# Fitting an antibody to a Ner DNA-binding protein

An arginine, following two glutamates in a helix, marks the site on our target, a Ner winged helix-turn-helix DNA-binding domain-containing protein (possibly just one domain of it). The binder is an antibody Fv. Every structure and outcome here is a computer prediction, untested by experiment.

Target: MGMIWTKPKIKCALEERGMTLTGLADLNGINPSVMRNVWTRGSRGAEKALAEFLDVKPAELFPDRYPIRKSRLLSKENEALIERAKAQRAADNGCAA

Starting binder: VH: EVQLVQSGPELKKPGASVKVSCKASGYTRTLGIINWVRQAPGQGLEWMGWIYRGPSKQTYADDFKGRFVFSLDTSVSTAYLQISSLKAEDTAVYYCERQTLGDNWGQGTLVTVSS VL: DIQVTQSPSSLSASVGDRVTITCITSTDSRNRINWYQQKPGKVPKLLISGASSPQPGVPSRFSGSGSGTDFTLTISSLQPEDVATYYCLQRVFSGSTFGQGTKVEIK

Backbone model:
């Protein structure tokens, strides 16, 4: 089962395994209101807690929220590496005896 | 698929201690909630309690408050049950069970306490 | 909520018979009842979760029903491989309680 995870299906699966949203929030140190609002607001911690309990990946529960936009983060890292390399080359030229 | 592999059988004298291990093997996430279940010879299943993410997140059934201590070592994906001041009535098979969507039990560990 | 009572404690039936096992809880469990099968020398196996949801691979002759405090596991046509002890479990966040078990044998 679990082809499409909906809010009612997720809540039913929790209940069948003796778990509640509030209980799961408490176990993971998550604000209960953050957990209750997971359906409408993104929260990586709440989403991870649900996925771990149900033994699935977060993308399976919340497919519209994943993947995280890593290309923007990587682009910033790449930009930083490029600028560092340029600075190093300029410093090397400046040190030519 | 996660498998729970428990430590081997133990033979102990009254008053000793024992530590049963329950290792999750294969694909690893956090262990989730680990339940411990006792079954004395010829008897039914008894829920002992559960542990989640270390000592601050655990619950014991009333009959198991005291000499029974759960712990986790998340670095090796292993749950532990320690029983101190062993008594003859502690003779039983002890199971770990992972509380998740599926069905996930260890194979059981026989602890025998006899003089 | 500390009491979960199964009946009968044991039964003996013929192959093909319909078998029913009941589980009564002292407090409202809604649908938070699991049924387990334990064959001699084996670990418990989850058959039914949420009172009525069979696990993958469980033969269709096994069914669960009930809600609130009264729950039933039914084996519509008992087979020789169904010789086992059956347990209900009430599982709530605060804790869990097993019934005493029902030993099922073939005549």
């Amino acid at each position: 089962m679990g082809m499409i995870w909906t809010k009612p299906k997720i809540k039913c699966a929790l209940e069948e395994r003796g778990m509640t949203l509030t209980g799961l929030a408490d176990l993971n140190g998550i604000n209960p209101s953050v957990m209750r609002n997971v359906w409408t607001r993104g929260s990586r911690g709440a989403e991870k807690a649900l996925a771990e309990f149900l033994d699935v990946k977060p993308a399976e529960l919340f497919p519209d929220r994943y993947p995280i936009r890593k290309s923007r983060l990587l682009s910033k890292e790449n930009e930083a590496l490029i600028e560092r390399a340029k600075a190093q080359r300029a410093a090397d030229n400046g040190c030519a005896a | 698929e996660v498998q729970l592999v428990q430590s081997g059988p133990e033979l102990k004298k009254p008053g000793a201690s024992v530590k049963v291990s329950c290792k999750a093997s294969g694909y690893t996430r956090t262990l989730g909630i680990i339940n411990w279940v006792r079954q004395a010879p010829g008897q039914g299943l008894e829920w002992m309690g559960w542990i989640y993410r270390g000592p601050s997140k655990q619950t014991y059934a009333d009959d198991f408050k005291g000499r029974f201590v759960f712990s986790l070592d998340t670095s090796v994906s292993t749950a532990y049950l320690q029983i101190s001041s062993l008594k003859a009535e502690d003779t039983a098979v002890y199971y770990c069970e992972r509380q998740t969507l599926g069905d996930n039990w260890g194979q059981g560990t026989l602890v025998t306490v006899s003089s | 909520d500390i009491q979960v009572t199964q009946s009968p404690s044991s039964l003996s039936a013929s192959v093909g018979d319909r078998v029913t096992i009941t589980c009564i809880t002292s407090t409202d469990s809604r649908n938070r009842i699991n049924w387990y099968q334990q064959k001699p020398g084996k670990v418990p196996k989850l058959l039914i979760s949420g009172a009525s949801s069979p696990q993958p691979g469980v033969p269709s002759r096994f069914s669960g029903s009930g809600s609130g405090t009264d729950f039933t596991l039914t084996i519509s046509s008992l087979q020789p491989e169904d010789v086992a002890t059956y347990y209900c479990l009430q599982r709530v966040f605060s804790g869990s309680t097993f019934g005493q078990g029902t030993k099922v044998e073939i005549k």

Heavy- and light-chain residues carry the prefixes H: and L:, and target residues carry none. Numbering is sequential along each chain. Each mutant is built on, and compared with, the best design so far, called the template.

## Leu27 and its surroundings

Problem: H:Arg29 touches Val56 and hydrogen-bonds to the Asp55 backbone, H:Ile33 rests on Leu27, and L:Arg91 lies against Arg17. Does H:R29K/H:I33V/L:R91G leave affinity intact?

Solution: No, predicted affinity drops sharply, and the binder cannot be placed reliably. Trimming three contacting side chains at once may remove too much support.

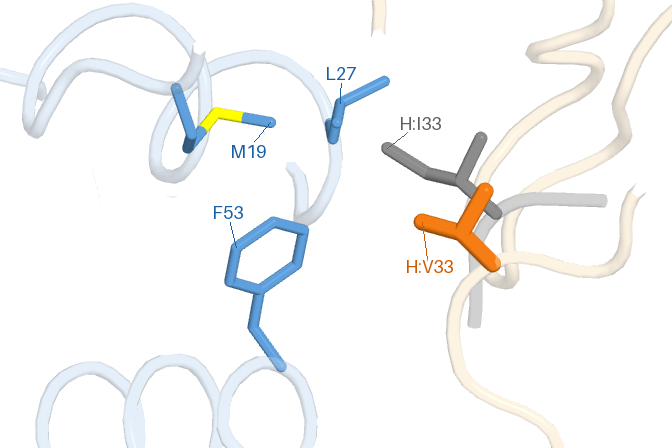
H:I33V near Met19, Leu27 and Phe53, with the old side chain gray, the new one orange and target residues blue. Throughout, dashed lines are the polar contacts of just the one model drawn; the text counts only contacts that most of the models share.

Problem: H:Gly54 and H:Asp103 make no lasting contact. L:Phe93 covers Met19, Gly23 and Leu27 and shares a backbone hydrogen bond with Gly18. Would H:G54N/H:D103Y/L:F93L count as affinity-maturing?

Solution: Yes, it matures predicted affinity and becomes the template. H:Tyr103 packs against Arg17 and hydrogen-bonds to the Glu16 backbone, plausibly helping because aromatic rings pair well with arginine. L:Leu93 keeps the packing without the backbone bond, and H:Asn54 stays free.

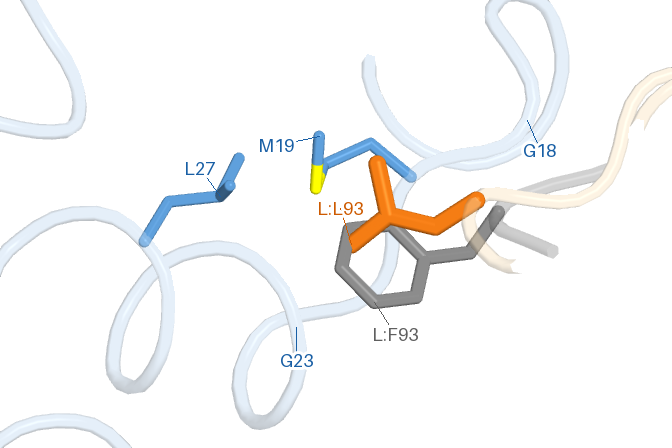
L:F93L beside Gly18, Met19, Gly23 and Leu27.

Problem: H:Arg29 now sits near the like-charged Lys48. H:Lys57 touches Leu27 and bonds to the Asp26 backbone, while H:Tyr103 engages Glu16 and Arg17. What affinity change is expected for H:R29H/H:K57V/H:Y103Q?

Solution: A predicted decrease. H:His29 finds no partner, and H:Val57 and H:Gln103 only graze the target. The lost contacts probably outweigh any relief from charge repulsion.

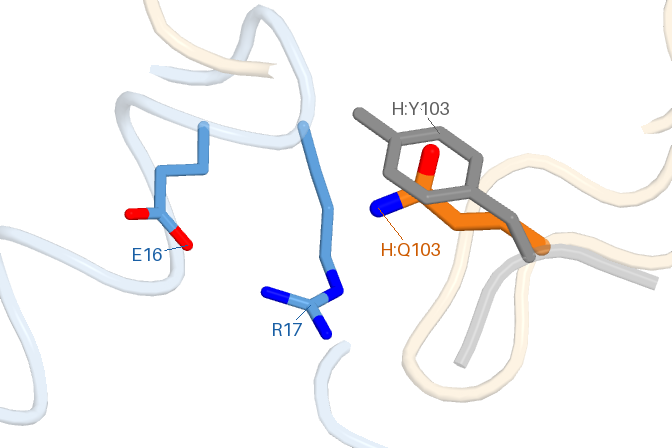
H:Y103Q beside Glu16 and Arg17.

Problem: H:Tyr52 lies across Leu27 and Asn28, hydrogen-bonding to the latter. H:Arg98 forms a salt bridge with Asp55, and L:Arg32 touches Gly18. Would H:Y52E/H:R98Y/L:R32Q bind more weakly than the template, or more strongly?

Solution: Much more weakly, the prediction suggests, with no trustworthy pose. Glutamate is a poor cover for leucine, and tyrosine cannot form a salt bridge, so either could be responsible.

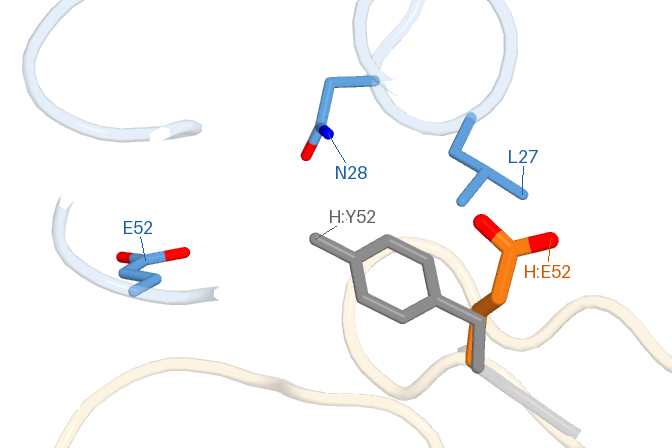
H:Y52E, overlaid on the template's pose, near Leu27, Asn28 and Glu52.

## From Glu15 to Gly18

Problem: H:Leu101 packs against Trp5 and Arg17, its backbone bonding to Arg17. L:Arg32 touches Gly18, and L:Ser53 hydrogen-bonds to Glu16. Does affinity survive H:L101D/L:R32D/L:S53K?

Solution: No, modelled affinity drops. H:Asp101 and L:Lys53 form salt bridges with Arg17 and Glu16, but the Trp5 contact goes, L:Asp32 has no partner, and H:Arg53 loses its bond to Asn28. Exposed salt bridges compete with water and may not repay the lost hydrophobic packing.

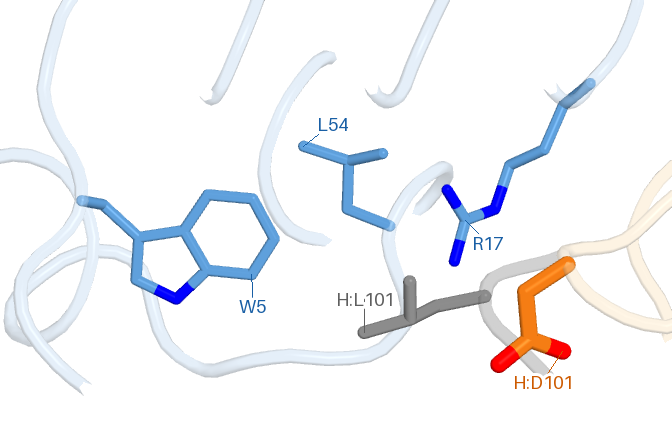
H:L101D among Trp5, Arg17 and Leu54.

Problem: H:Thr28 has no stable contact, H:Tyr52 covers Leu27 and Asn28, and L:Arg32 meets Gly18. Is H:T28N/H:Y52I/L:R32K an affinity-maturing change?

Solution: No, it severely erodes predicted affinity and leaves the pose uncertain. Suspicion falls on position H:52, where isoleucine offers neither a broad ring nor a hydroxyl for Asn28, although its effect is not isolated.

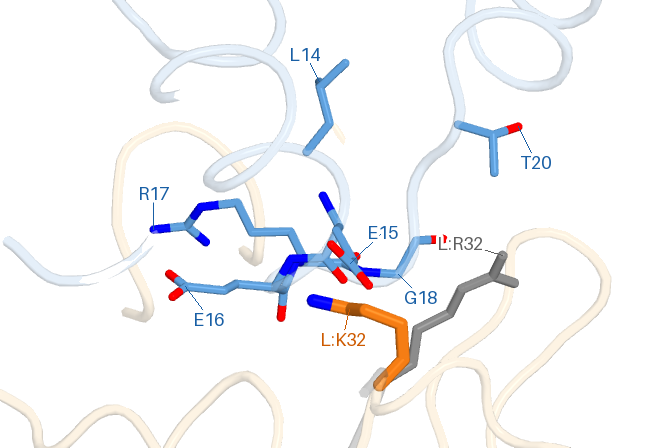
L:R32K, overlaid on the template's pose, near Glu15, Glu16, Arg17 and Gly18.

Problem: H:Thr30 brushes Glu52, L:Asn31 brushes Glu15, and L:Arg32 rests on Gly18. How should affinity change with H:T30S/L:N31K/L:R32A?

Solution: A predicted increase, making this the template. H:Ser30 settles against Glu52, and H:Arg29 now touches Lys57 despite their like charges. L:Lys31 and L:Ala32 make only glancing contacts. The gain is hard to assign, but L:Arg32 appears dispensable, so its removal is unlikely to explain the earlier losses.

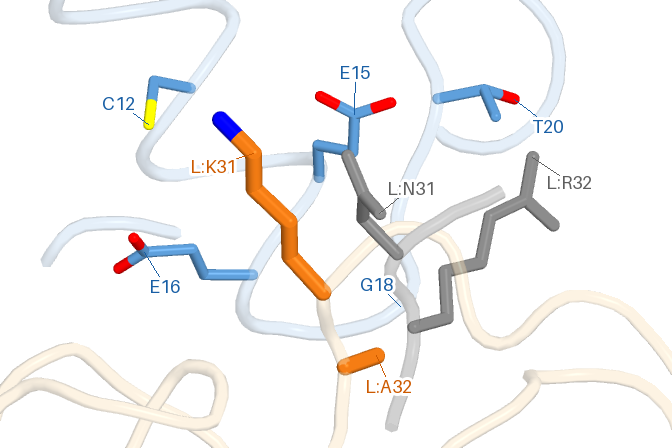
L:R32A and L:N31K near Glu15, Glu16 and Gly18.

## From Ala51 to Pro58

Problem: H:Arg29 presses against Val56 and the positively charged Lys57. L:Arg30 skims Glu15, and L:Pro54 is free of the target. Would H:R29Y/L:R30K/L:P54L bind more weakly or more strongly?

Solution: More strongly, by prediction, and it takes over as template. H:Tyr29 spreads over Ala51, Glu52 and Asp55 through Pro58. Its backbone and that of H:Ser30 bond to Asp55, which H:Thr100 now touches too. The light-chain contacts hardly change, so replacing a repelled charge with a broad ring is the likeliest cause.

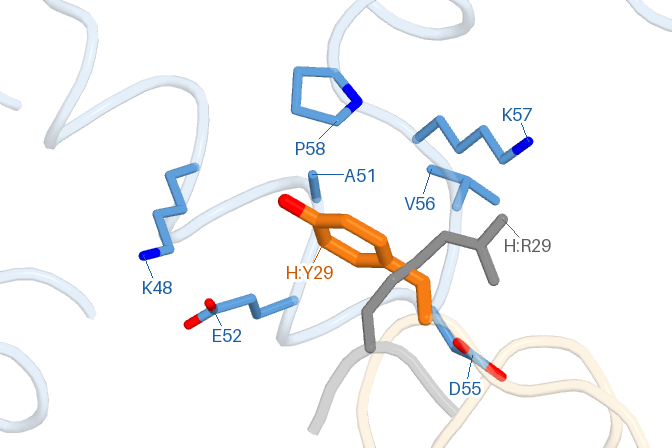
H:R29Y beside Ala51, Glu52, Asp55, Val56, Lys57 and Pro58.

Problem: H:Gly32 just reaches Glu52, and H:Trp50 leans on Leu27. H:Arg53 hydrogen-bonds to Asn28 and forms a salt bridge with Glu52. Does H:G32R/H:W50A/H:R53H preserve affinity?

Solution: No, computed affinity falls steeply. H:Arg32 takes over the bonds to Asn28 and Glu52, while H:Ala50 and H:His53 lose contact. The pose shifts, pulling H:Tyr29 off Ala51 and Asp55. Crowding at H:32 or the missing tryptophan could explain this.

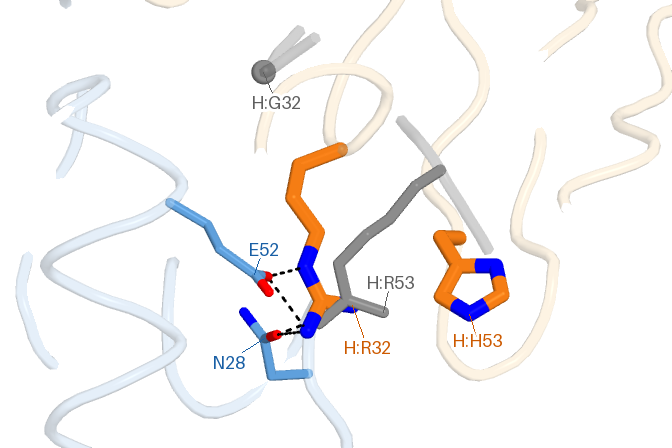
H:G32R and H:R53H near Asn28 and Glu52.

## Around Trp5 and Arg17

Problem: H:Tyr27 touches Lys57, H:Leu101 touches Trp5, and L:Arg91 touches Arg17. Would H:Y27D/H:L101T/L:R91W mature affinity?

Solution: No, it erodes predicted affinity. H:Asp27 disengages, H:Thr101 scarcely reaches Trp5, L:Trp91 turns to Gly18, and H:Thr100 loses its backbone bond to Arg17. New contacts from H:Thr28 to Asp55 and L:Leu93 to Leu27 apparently cannot compensate.

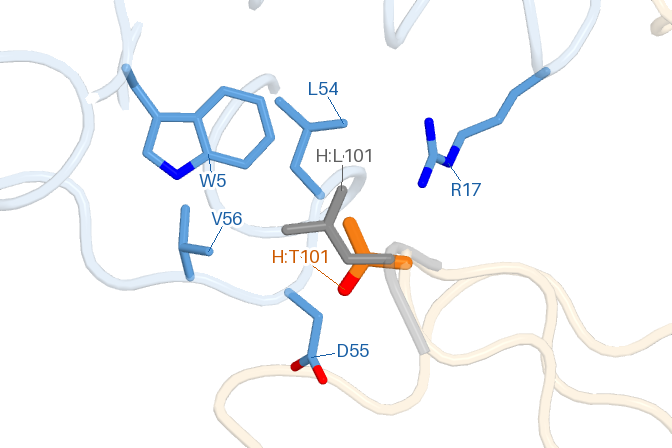
H:L101T near Trp5, Arg17 and Leu54.

Problem: H:Gly32 lies lightly against Glu52, H:Leu101 meets Trp5, and H:Tyr103 both packs against Arg17 and hydrogen-bonds to it. What change is expected for H:G32L/H:L101G/H:Y103F?

Solution: A large decrease in predicted affinity. H:Gly101 makes backbone bonds to Arg17 and Phe53 but abandons Trp5. H:Phe103 keeps the packing without the hydrogen bond, and H:Leu32 finds no partner. H:Tyr29 again loses Ala51 and its Asp55 bond, suggesting that bulk at H:32 disturbs the loop.

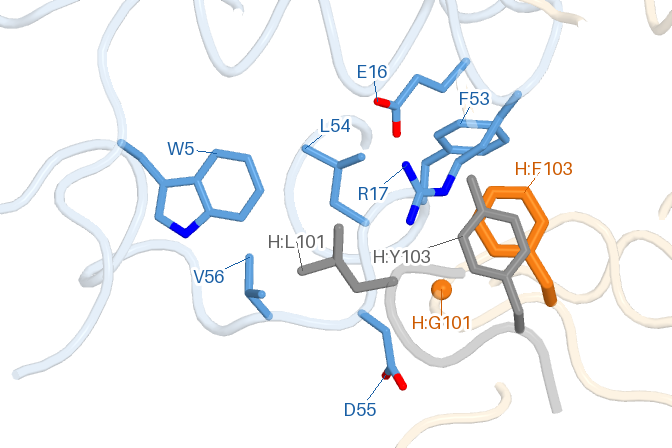
H:L101G and H:Y103F near Trp5, Arg17 and Phe53.

Problem: H:Thr28 grazes Asp55, H:Gln99 bonds to the Arg17 backbone, and L:Ile33 has no lasting contact. Is H:T28I/H:Q99N/L:I33L the weaker or the stronger binder?

Solution: The stronger, according to the prediction, and it is carried forward. H:Ile28 packs against Asp55, and L:Leu33 remains uninvolved. H:Asn99 keeps the old bond while adding packing and a bond from its own backbone to Arg17. The shorter amide may let the loop sit closer.

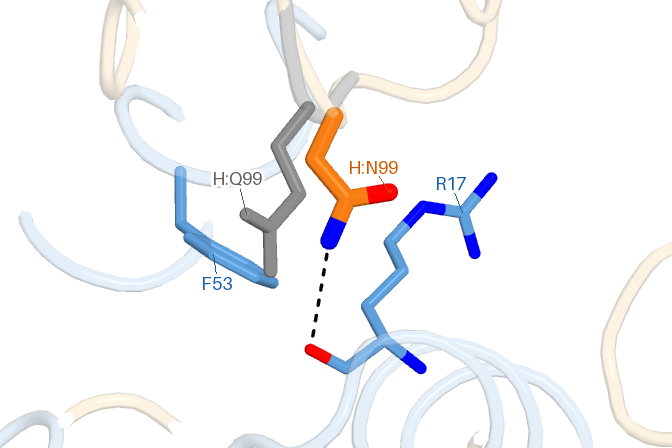
H:Q99N beside Arg17 and Phe53.

Problem: H:Ile33 contacts Leu27 and Phe53, and H:Asn99 grips Arg17. H:Thr100 bonds to Arg17 through its backbone and touches Leu54 and Asp55. Does H:I33F/H:N99K/H:T100A leave affinity intact?

Solution: No, predicted affinity drops. H:Phe33 adds Met19, H:Lys99 adds Phe53, and the light chain gains bonds to Glu16 and Gly18. However, H:Ala100 loses Asp55, H:Trp50 leaves Leu27, and H:Tyr52 loses a bond to Glu52. The larger side chains may displace well-placed neighbours.

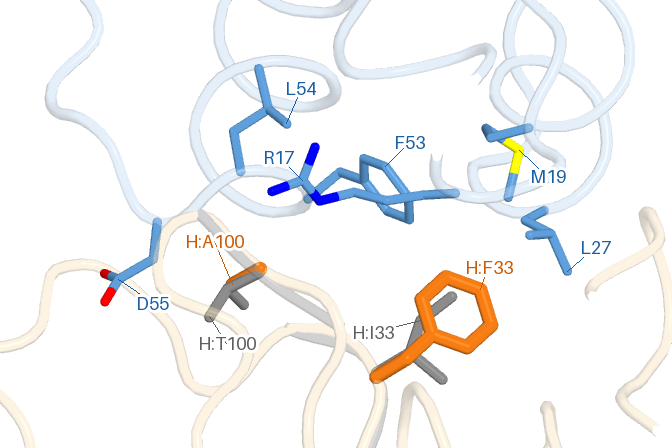
H:T100A and H:I33F near Arg17, Met19, Leu27, Phe53 and Asp55.

## Asn28 and Glu52

Problem: H:Arg53 bonds to Asn28 and Glu52, L:Ser53 bonds to Glu16, and L:Val92 skims Gly18. Would H:R53S/L:S53T/L:V92L be affinity-maturing?

Solution: No, predicted affinity stays about flat, and the template is retained. The light-chain replacements keep their predecessors' contacts. H:Ser53 gives up both bonds, and H:Tyr52 loses its bond to Glu52, so these polar links seem to contribute little.

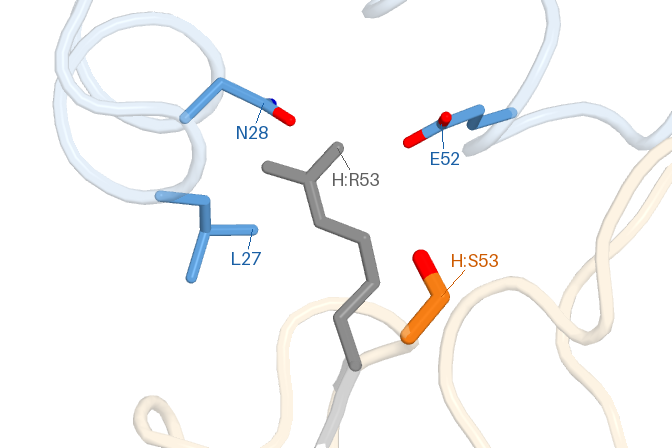
H:R53S near Leu27, Asn28 and Glu52.

Problem: H:Tyr29 lies along the stretch from Ala51 to Pro58. H:Tyr52 covers Leu27 and Asn28 and bonds to Asn28 and Glu52, while L:Gly50 brushes Glu16. What affinity change is expected for H:Y29F/H:Y52T/L:G50L?

Solution: A large predicted decrease, with no dependable pose. Phenylalanine keeps the ring at H:29, so losing H:Tyr52 is the stronger suspect: every mutant lacking it has lost its pose. Crowding by L:Leu50 is also possible.

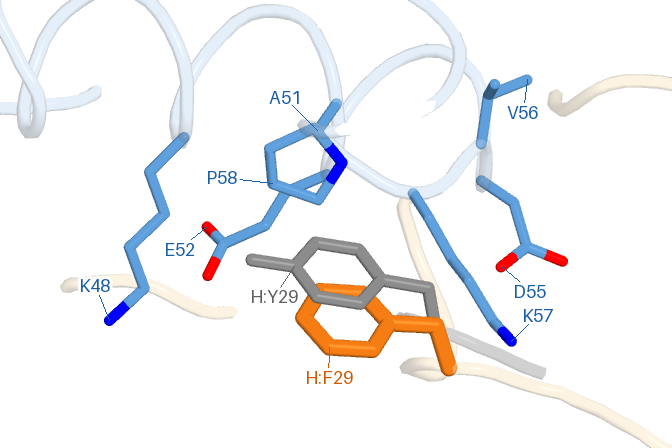
H:Y29F, overlaid on the template's pose, near Ala51, Glu52, Val56, Lys57 and Pro58.

## What the target wants

The best design is the template completed by H:T28I/H:Q99N/L:I33L. It is predicted to bind far better than the starting binder, with a confidently modelled interface.

Final binder: VH: EVQLVQSGPELKKPGASVKVSCKASGYIYSLGIINWVRQAPGQGLEWMGWIYRNPSKQTYADDFKGRFVFSLDTSVSTAYLQISSLKAEDTAVYYCERNTLGYNWGQGTLVTVSS VL: DIQVTQSPSSLSASVGDRVTITCITSTDSKKALNWYQQKPGKVPKLLISGASSLQPGVPSRFSGSGSGTDFTLTISSLQPEDVATYYCLQRVLSGSTFGQGTKVEIK

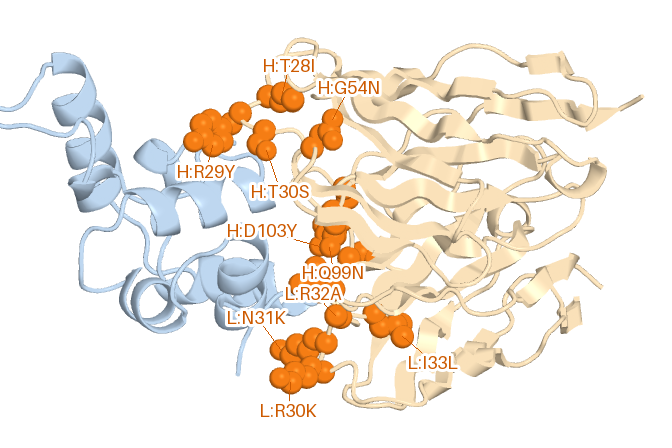
The final complex, with the target pale blue, the binder pale orange and side chains changed from the start as orange spheres.

Since mutations always come in groups, each preference is an inference. Around Leu27 and Asn28, the predictions favor tyrosine at H:52, flanked by H:Trp50 and a medium-sized hydrophobic residue such as H:Ile33. Along Ala51 to Pro58, they favor a broad, uncharged ring at H:29, with H:Ser30 backbone bonding and H:Arg98 charge pairing at Asp55.

At Arg17, they favor H:Asn99, the backbone of H:Thr100, and both the ring and hydroxyl of H:Tyr103. Trp5 suits a hydrophobic partner such as H:Leu101. The light chain supplies L:Arg91 against Arg17, L:Leu93 over Met19 and Gly23, and a small hydroxyl at L:53 for Glu16.

Positions H:53 and L:32 appear to tolerate small residues. The predictions argue against bulk at H:32, positive charge at H:29, and trading hydrophobic packing for exposed salt bridges.